# A nanobody against a methylated-DNA--[protein]-cysteine S-methyltransferase

The surface this nanobody covers consists of two helices and the loop between them, where hydrophobic side chains lie among charged ones. It belongs to a methylated-DNA--[protein]-cysteine S-methyltransferase from Candidatus Altarchaeota. All structures and binding effects here are computed, not measured.

Target sequence: MALESDLARYYNGRVVDFSGYELDLTYSTGFQKMVWRVVRKIPYGKTLTYREVAEALGMPKAARAVGNALNENPTPILIPCHRVVGSRDIGGFRGGSALKKRLLKLEGVL

Starting nanobody: QVQLVESGGGLVQAGGSLRLSCAASGSSSNYYYVGWYRQAPGKQRELVAAIFGNGRTNYADSVKGRFTLSRDNAKNTVYLQMNSLKPEDTAVYYCNVDSDRDYWGQGTQVTVSS

Numbering runs sequentially along each chain, not by an antibody scheme. At the start, the binder's Y32 and F52 rest on the target's V38, its CDR2 extends across the loop to the second helix, and its CDR3 meets the target's R37 and K41.

Each trial makes one or more replacements in the reference, the best design so far, and is compared with it.

## Trial 1: Y32E

Would dropping Y32E from the panel mean missing a better binder? No, predicted binding falls sharply, and the starting design remains the reference.

In CDR1, Y32 lies against the target's V38 and L57. With glutamate there, no reliable bound arrangement emerges. A charged side chain is probably a poor substitute for a ring covering two hydrophobic residues.

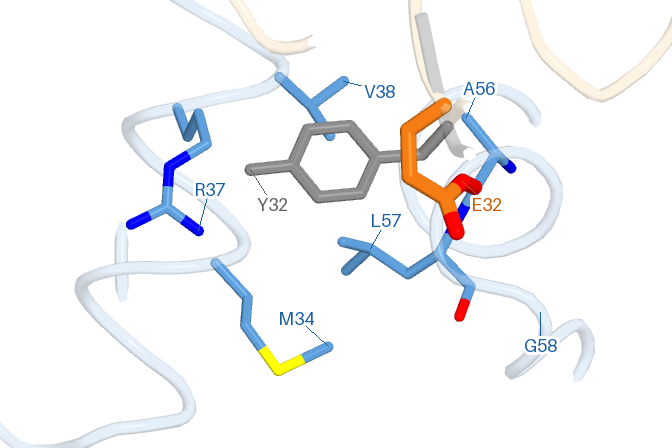
Y32E near the target's M34, R37, V38 and L57, with the old side chain gray, the new one orange and target residues blue. In every panel, a dashed line is a polar contact in that particular model; the description keeps to bonds found in a majority of the models.

## Trial 2: N58F

Is N58F a neutral change for predicted binding? No, it is strongly beneficial, and this variant becomes the reference.

Asparagine at this CDR2 position contacts only the target's P43. Phenylalanine also reaches K46 and L48, although the binder's R101 loses a backbone hydrogen bond to target R37. The ring likely helps by covering the proline, the leucine and the lysine's hydrocarbon stem together.

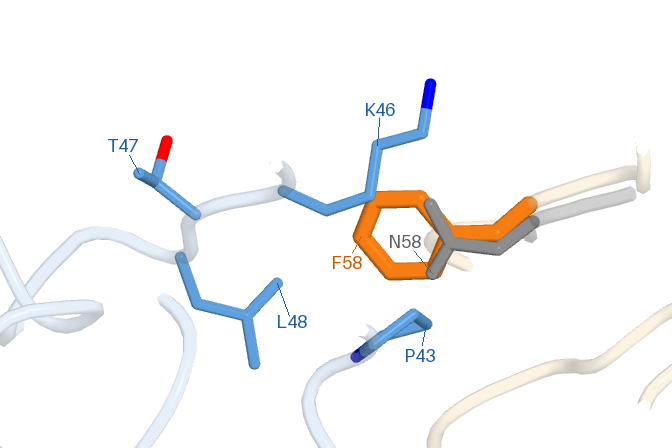
N58F beside the target's P43, K46, T47 and L48.

## Trial 3: F58E/S99T

Is F58E/S99T predicted to bind more strongly or more weakly? More weakly, so the reference stands.

E58 still meets the target's P43 and K46 and forms a salt bridge with the lysine, but loses L48. In CDR3, serine and threonine at 99 both merely graze target R37. The new charge pair may not repay the lost hydrophobic cover, though S99T could contribute.

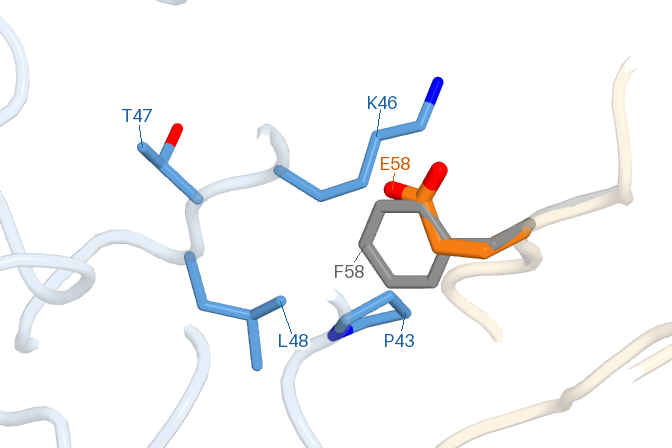
F58E with target residues P43, K46, T47 and L48.

## Trial 4: N30I

If we leave out N30I, do we miss a better binder? No, it is predicted to bind about the same, and the reference is unchanged.

Neither side chain at this CDR1 position holds a lasting target contact. Elsewhere, the binder's Y32 trades its hydrogen bond and packing with target R37 for contact with M34. Binder D100 gains a backbone hydrogen bond to R37, while D98 loses its salt bridge to target K41. These shifts apparently matter little overall.

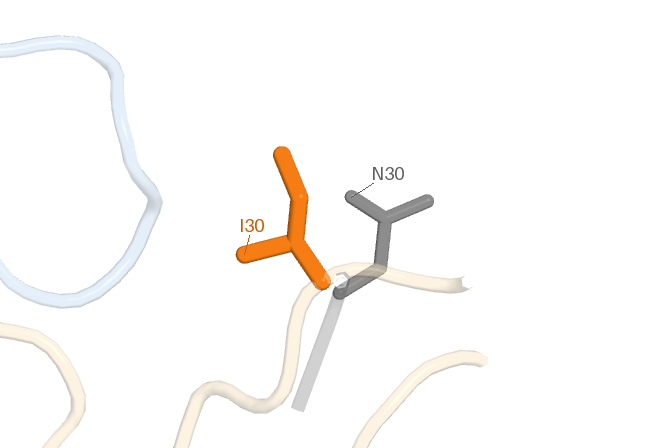
N30I, with no target residue close enough to be drawn.

## Trial 5: N54T/F58L

Does N54T/F58L leave predicted binding unchanged? No, it is detrimental, and neither replacement is kept.

In CDR2, N54 rests on the target's E55 and A56, whereas threonine has no stable contact. L58 retains the target's P43 and K46 but misses L48. A new salt bridge from binder D61 to K46 does not appear to compensate, and either loss could explain the decline.

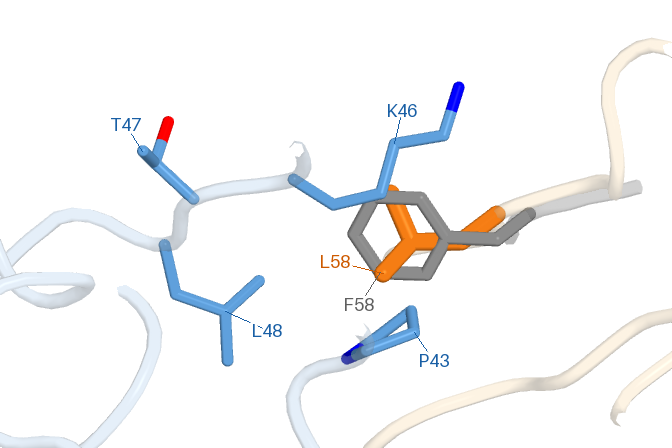
F58L next to the target's P43, K46, T47 and L48.

## Trial 6: R101Q

Which word fits the predicted binding of R101Q, stronger or weaker? Neither; it is about equal, so the reference stays.

In CDR3, R101 only brushes the target's R37, and Q101 makes a backbone hydrogen bond to it. Neither that bond nor the removal of a positive charge seems to count for much here.

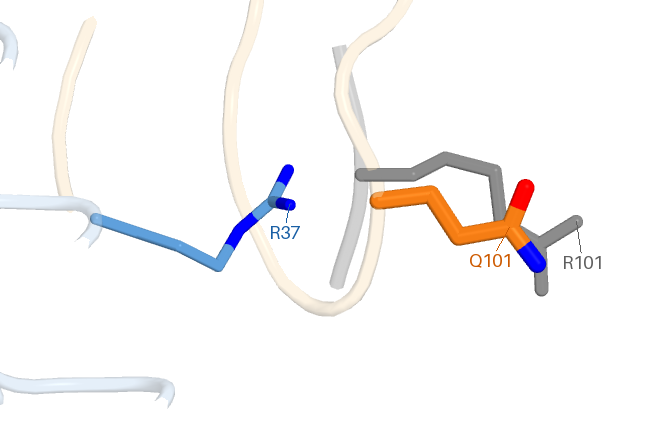
R101Q and the target's R37.

## Trial 7: Y33N/R101A

Would discarding Y33N/R101A cost us a better binder? No, its predicted binding is far weaker, and it is set aside.

Y33 in CDR1 leans on the target's K41, while asparagine only skims V38, K41 and A56. Position 101 remains marginal to target R37. The binder shifts, and its Y32 loses hold of R37 and V38. Since glutamine is tolerated at 101, the missing Y33 ring is the likelier cause, but it is not tested alone.

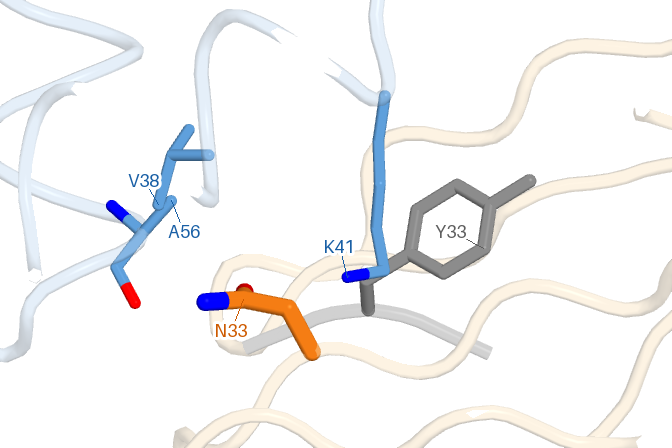
Y33N near the target's V38, K41 and A56.

## Trial 8: F58N/D98N

Is F58N/D98N neutral in the prediction? No, it is strongly detrimental, and the reference holds.

Restoring N58 gives up the target's L48. In CDR3, D98 forms salt bridges with target R37 and K41; uncharged N98 only packs against R37 and hydrogen-bonds to its backbone. Binder Y32 and D100 rearrange as in trial 4. Undoing N58F could itself explain a large drop, so the cost of D98N is uncertain.

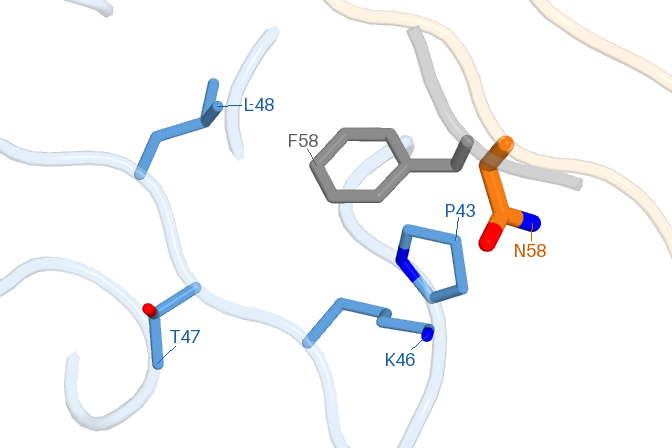
F58N beside target residues P43, K46, T47 and L48.

## Trial 9: D100G

Should we expect stronger or weaker binding from D100G? Neither; the prediction is about level, and the reference remains.

D100 in CDR3 has only a glancing contact with the target's R37. Glycine makes a backbone hydrogen bond to that arginine, while binder Y32 loses its contacts with it. This aspartate appears dispensable despite the positive charge nearby.

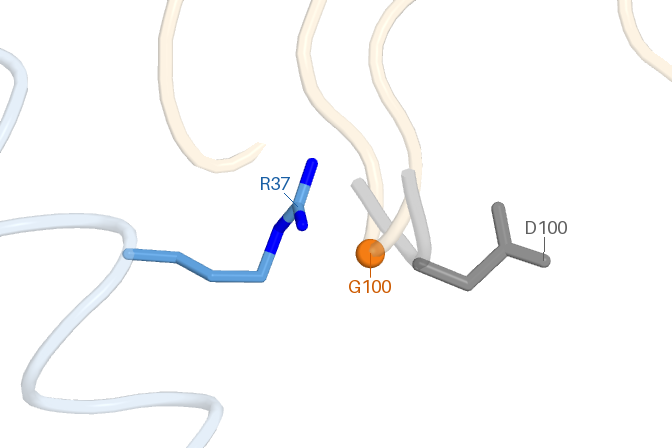
D100G and the target's R37.

## Trial 10: V34T/R101G

Would dropping V34T/R101G mean missing a better binder? Yes, it is predicted to bind better, and both replacements enter the reference.

Position 34 in CDR1 has no persistent target contact with either side chain, and 101 just grazes target R37 before and after. Binder Y32 moves from the target's R37 to M34. Binder D98 packs against R37 but loses its K41 salt bridge, and S99 gains a backbone hydrogen bond to R37. Glycine may let CDR3 settle differently, but the contacts do not clearly explain the gain or assign it to either replacement.

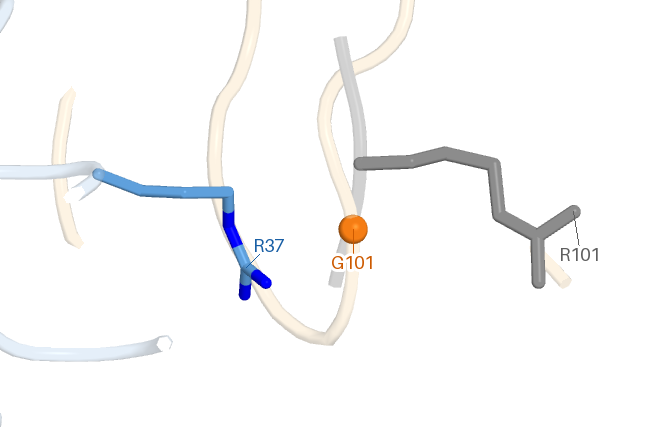
R101G near the target's R37.

## Trial 11: R56K

Is R56K neutral as far as predicted binding goes? Yes, and the reference keeps arginine.

In CDR2, R56 lies on the target's L48, forms a salt bridge with E52 and hydrogen-bonds to the backbone of T47. Lysine gives up that hydrogen bond but keeps the other two interactions and also packs against E52. A long, positive side chain seems sufficient.

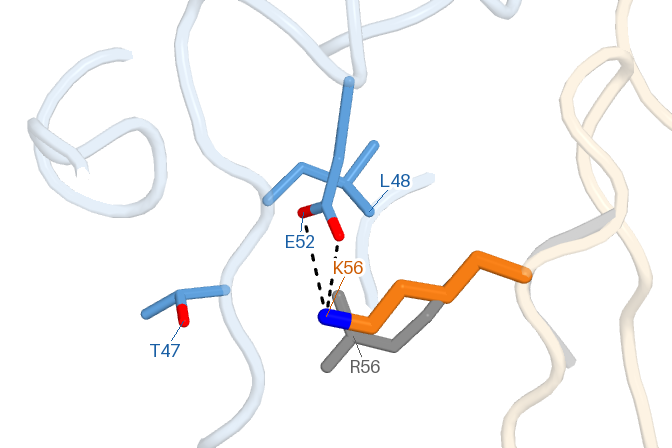
R56K with the target's T47, L48 and E52.

## Trial 12: Y31L/F52M

Is the predicted binding of Y31L/F52M stronger or weaker? Weaker, so the pair is not carried forward.

In CDR1, Y31 has no regular target contact, and leucine scarcely reaches target A56. In CDR2, F52 spans the target's V38, K41, I42 and L48, of which methionine retains only L48. A flexible chain probably fills this site less well than a broad ring, although Y31L may share the blame.

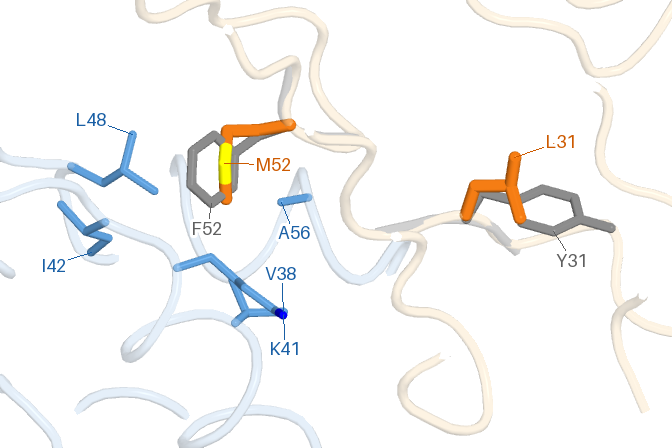
F52M and Y31L with the target's V38, K41, I42, L48 and A56.

## Trial 13: F52L/F58L

If F52L/F58L leaves the panel, is a better binder lost? No, predicted binding drops steeply, and the reference is retained.

Together these CDR2 rings cover the target from V38 through the loop to L48. With two leucines, the complex cannot be modelled with confidence. Hydrophobicity alone seems insufficient, though the two effects cannot be separated.

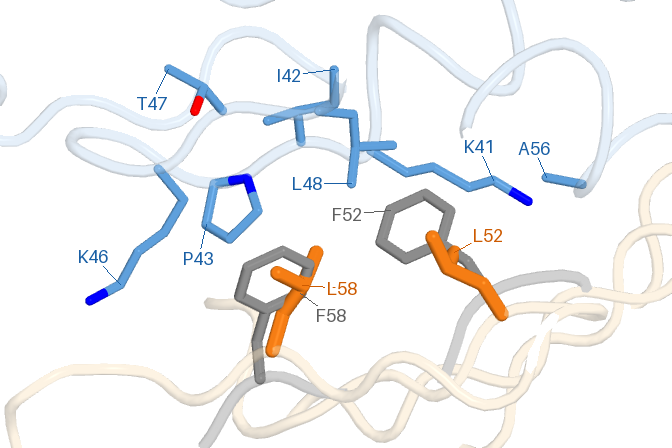
F52L and F58L near the target's K41, I42, P43, K46 and L48.

## Trial 14: N54Y/D98W

Does predicted binding stay level with N54Y/D98W? No, it declines, and neither replacement is adopted.

Y54 loses the asparagine's contacts with the target's E55 and A56. W98 lies against target R37 but gives up the salt bridge to it and the contact with K41. Binder F52 gains target P43, while Y32 loses V38 and S99 loses its bond to R37. Extra bulk apparently cannot replace the lost interactions.

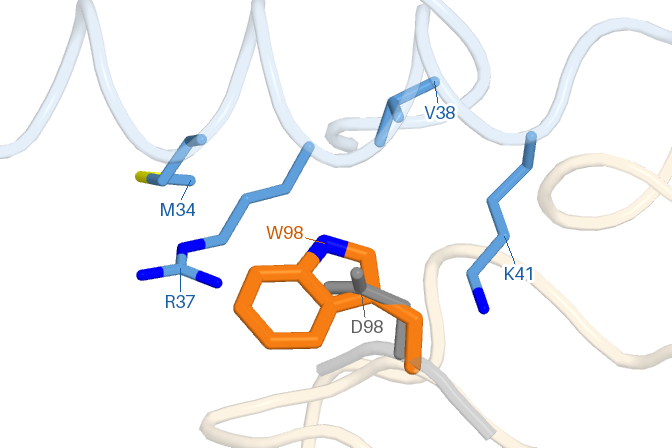
D98W beside the target's M34, R37, V38 and K41.

## Trial 15: F52K/D102Y

Stronger or weaker: what is predicted for F52K/D102Y? Much weaker, leaving the reference as it is.

F52K puts a positive charge into a largely hydrophobic site beside the target's K41. D102Y removes a CDR3 salt bridge to that same lysine. No dependable pose results, and either change could be responsible.

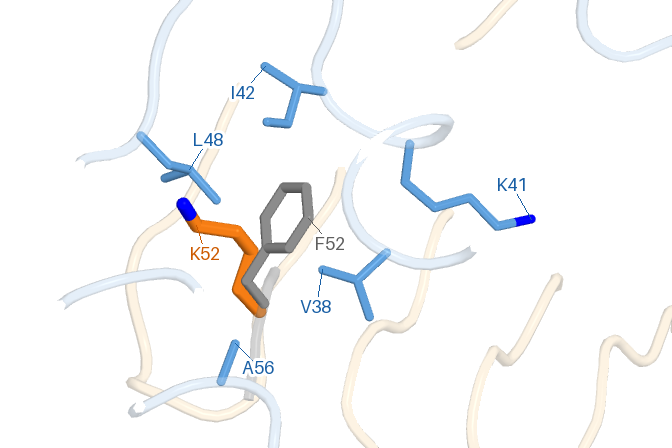
F52K laid onto the earlier design's pose, with the target's V38, K41, I42, L48 and A56.

## Trial 16: R56G

Would omitting R56G mean overlooking a better binder? No, binding is predicted to be far weaker, so arginine stays.

Glycine loses the arginine's contacts with the target's T47, L48 and E52, and binder N54 slips off target A56. Since lysine is tolerated, the cost likely comes from losing length and positive charge, perhaps with added loop flexibility.

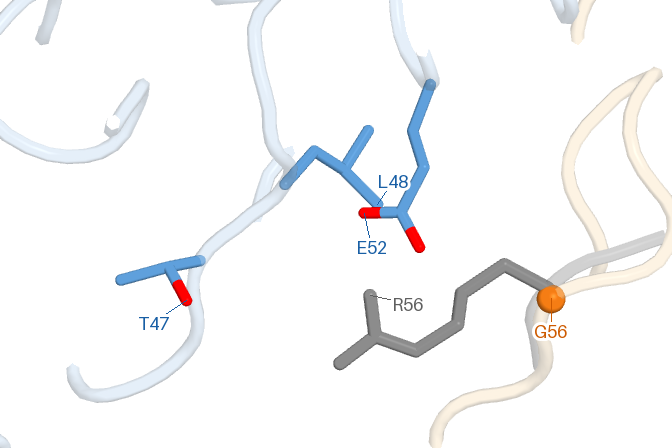
R56G near the target's T47, L48 and E52.

## Trial 17: G53D

Is G53D a neutral change for predicted binding? No, it is detrimental, and the reference keeps glycine.

In CDR2, G53 just brushes the target's A56; aspartate brushes E55 too. Binder N54 gains a hydrogen bond to E55, and D98 regains its salt bridge to target K41. However, binder Y32 loses the target's M34 and L57, and F52 loses V38. The added side chain may disturb packing that matters more than the polar gains.

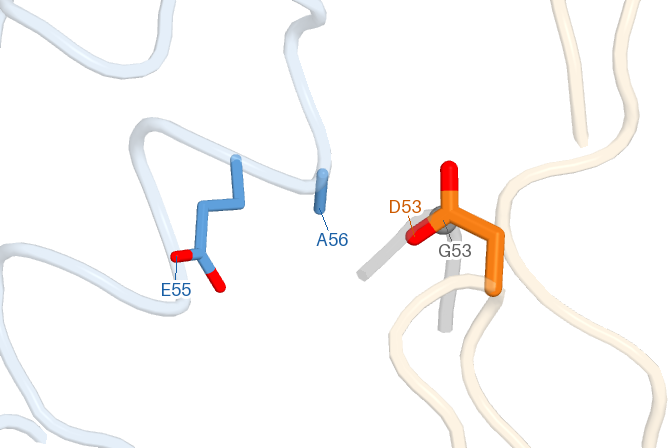
G53D beside the target's E55 and A56.

## The resulting design

The best design is the reference from trial 10, carrying V34T/N58F/R101G. It has a confidently modelled interface and is predicted to bind far better than the start.

Final nanobody: QVQLVESGGGLVQAGGSLRLSCAASGSSSNYYYTGWYRQAPGKQRELVAAIFGNGRTFYADSVKGRFTLSRDNAKNTVYLQMNSLKPEDTAVYYCNVDSDGDYWGQGTQVTVSS

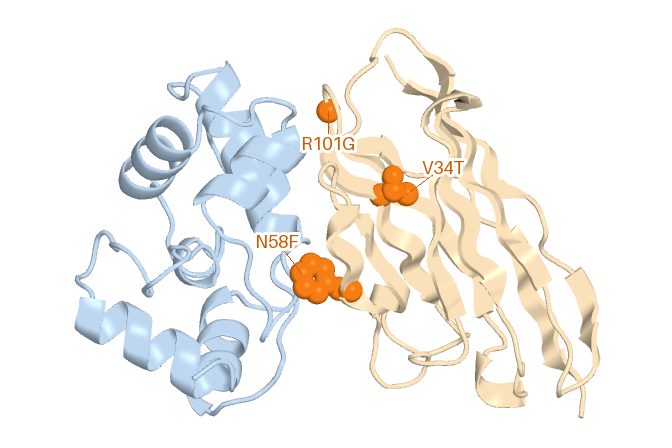
The whole final complex, with the target pale blue, the binder pale orange and side chains that differ from the start as orange spheres.

## What this target wants from a binder

The predictions favor aromatic cover on the target's hydrophobic surface. Binder Y32 lies over M34, V38 and L57, F52 over V38, K41, I42 and L48, and F58 over P43, K46 and L48. Single replacements support the rings at 32 and 58, while the evidence for F52, and for Y33 against target K41, comes from paired changes.

Around these rings, the predictions favor arginine or lysine at binder position 56, crossing the target's L48 to E52, and glycine over aspartate at 53. Less certainly, they support keeping binder N54 against the second helix, D98 by target R37 and D102 by target K41. Binder positions 30, 100 and 101 tolerate the single replacements tried, and T34 with G101 is favored as a pair.

They argue against replacing the interface rings with charged or smaller side chains, removing the side chain at 56, or accepting lost hydrophobic packing in exchange for an extra salt bridge.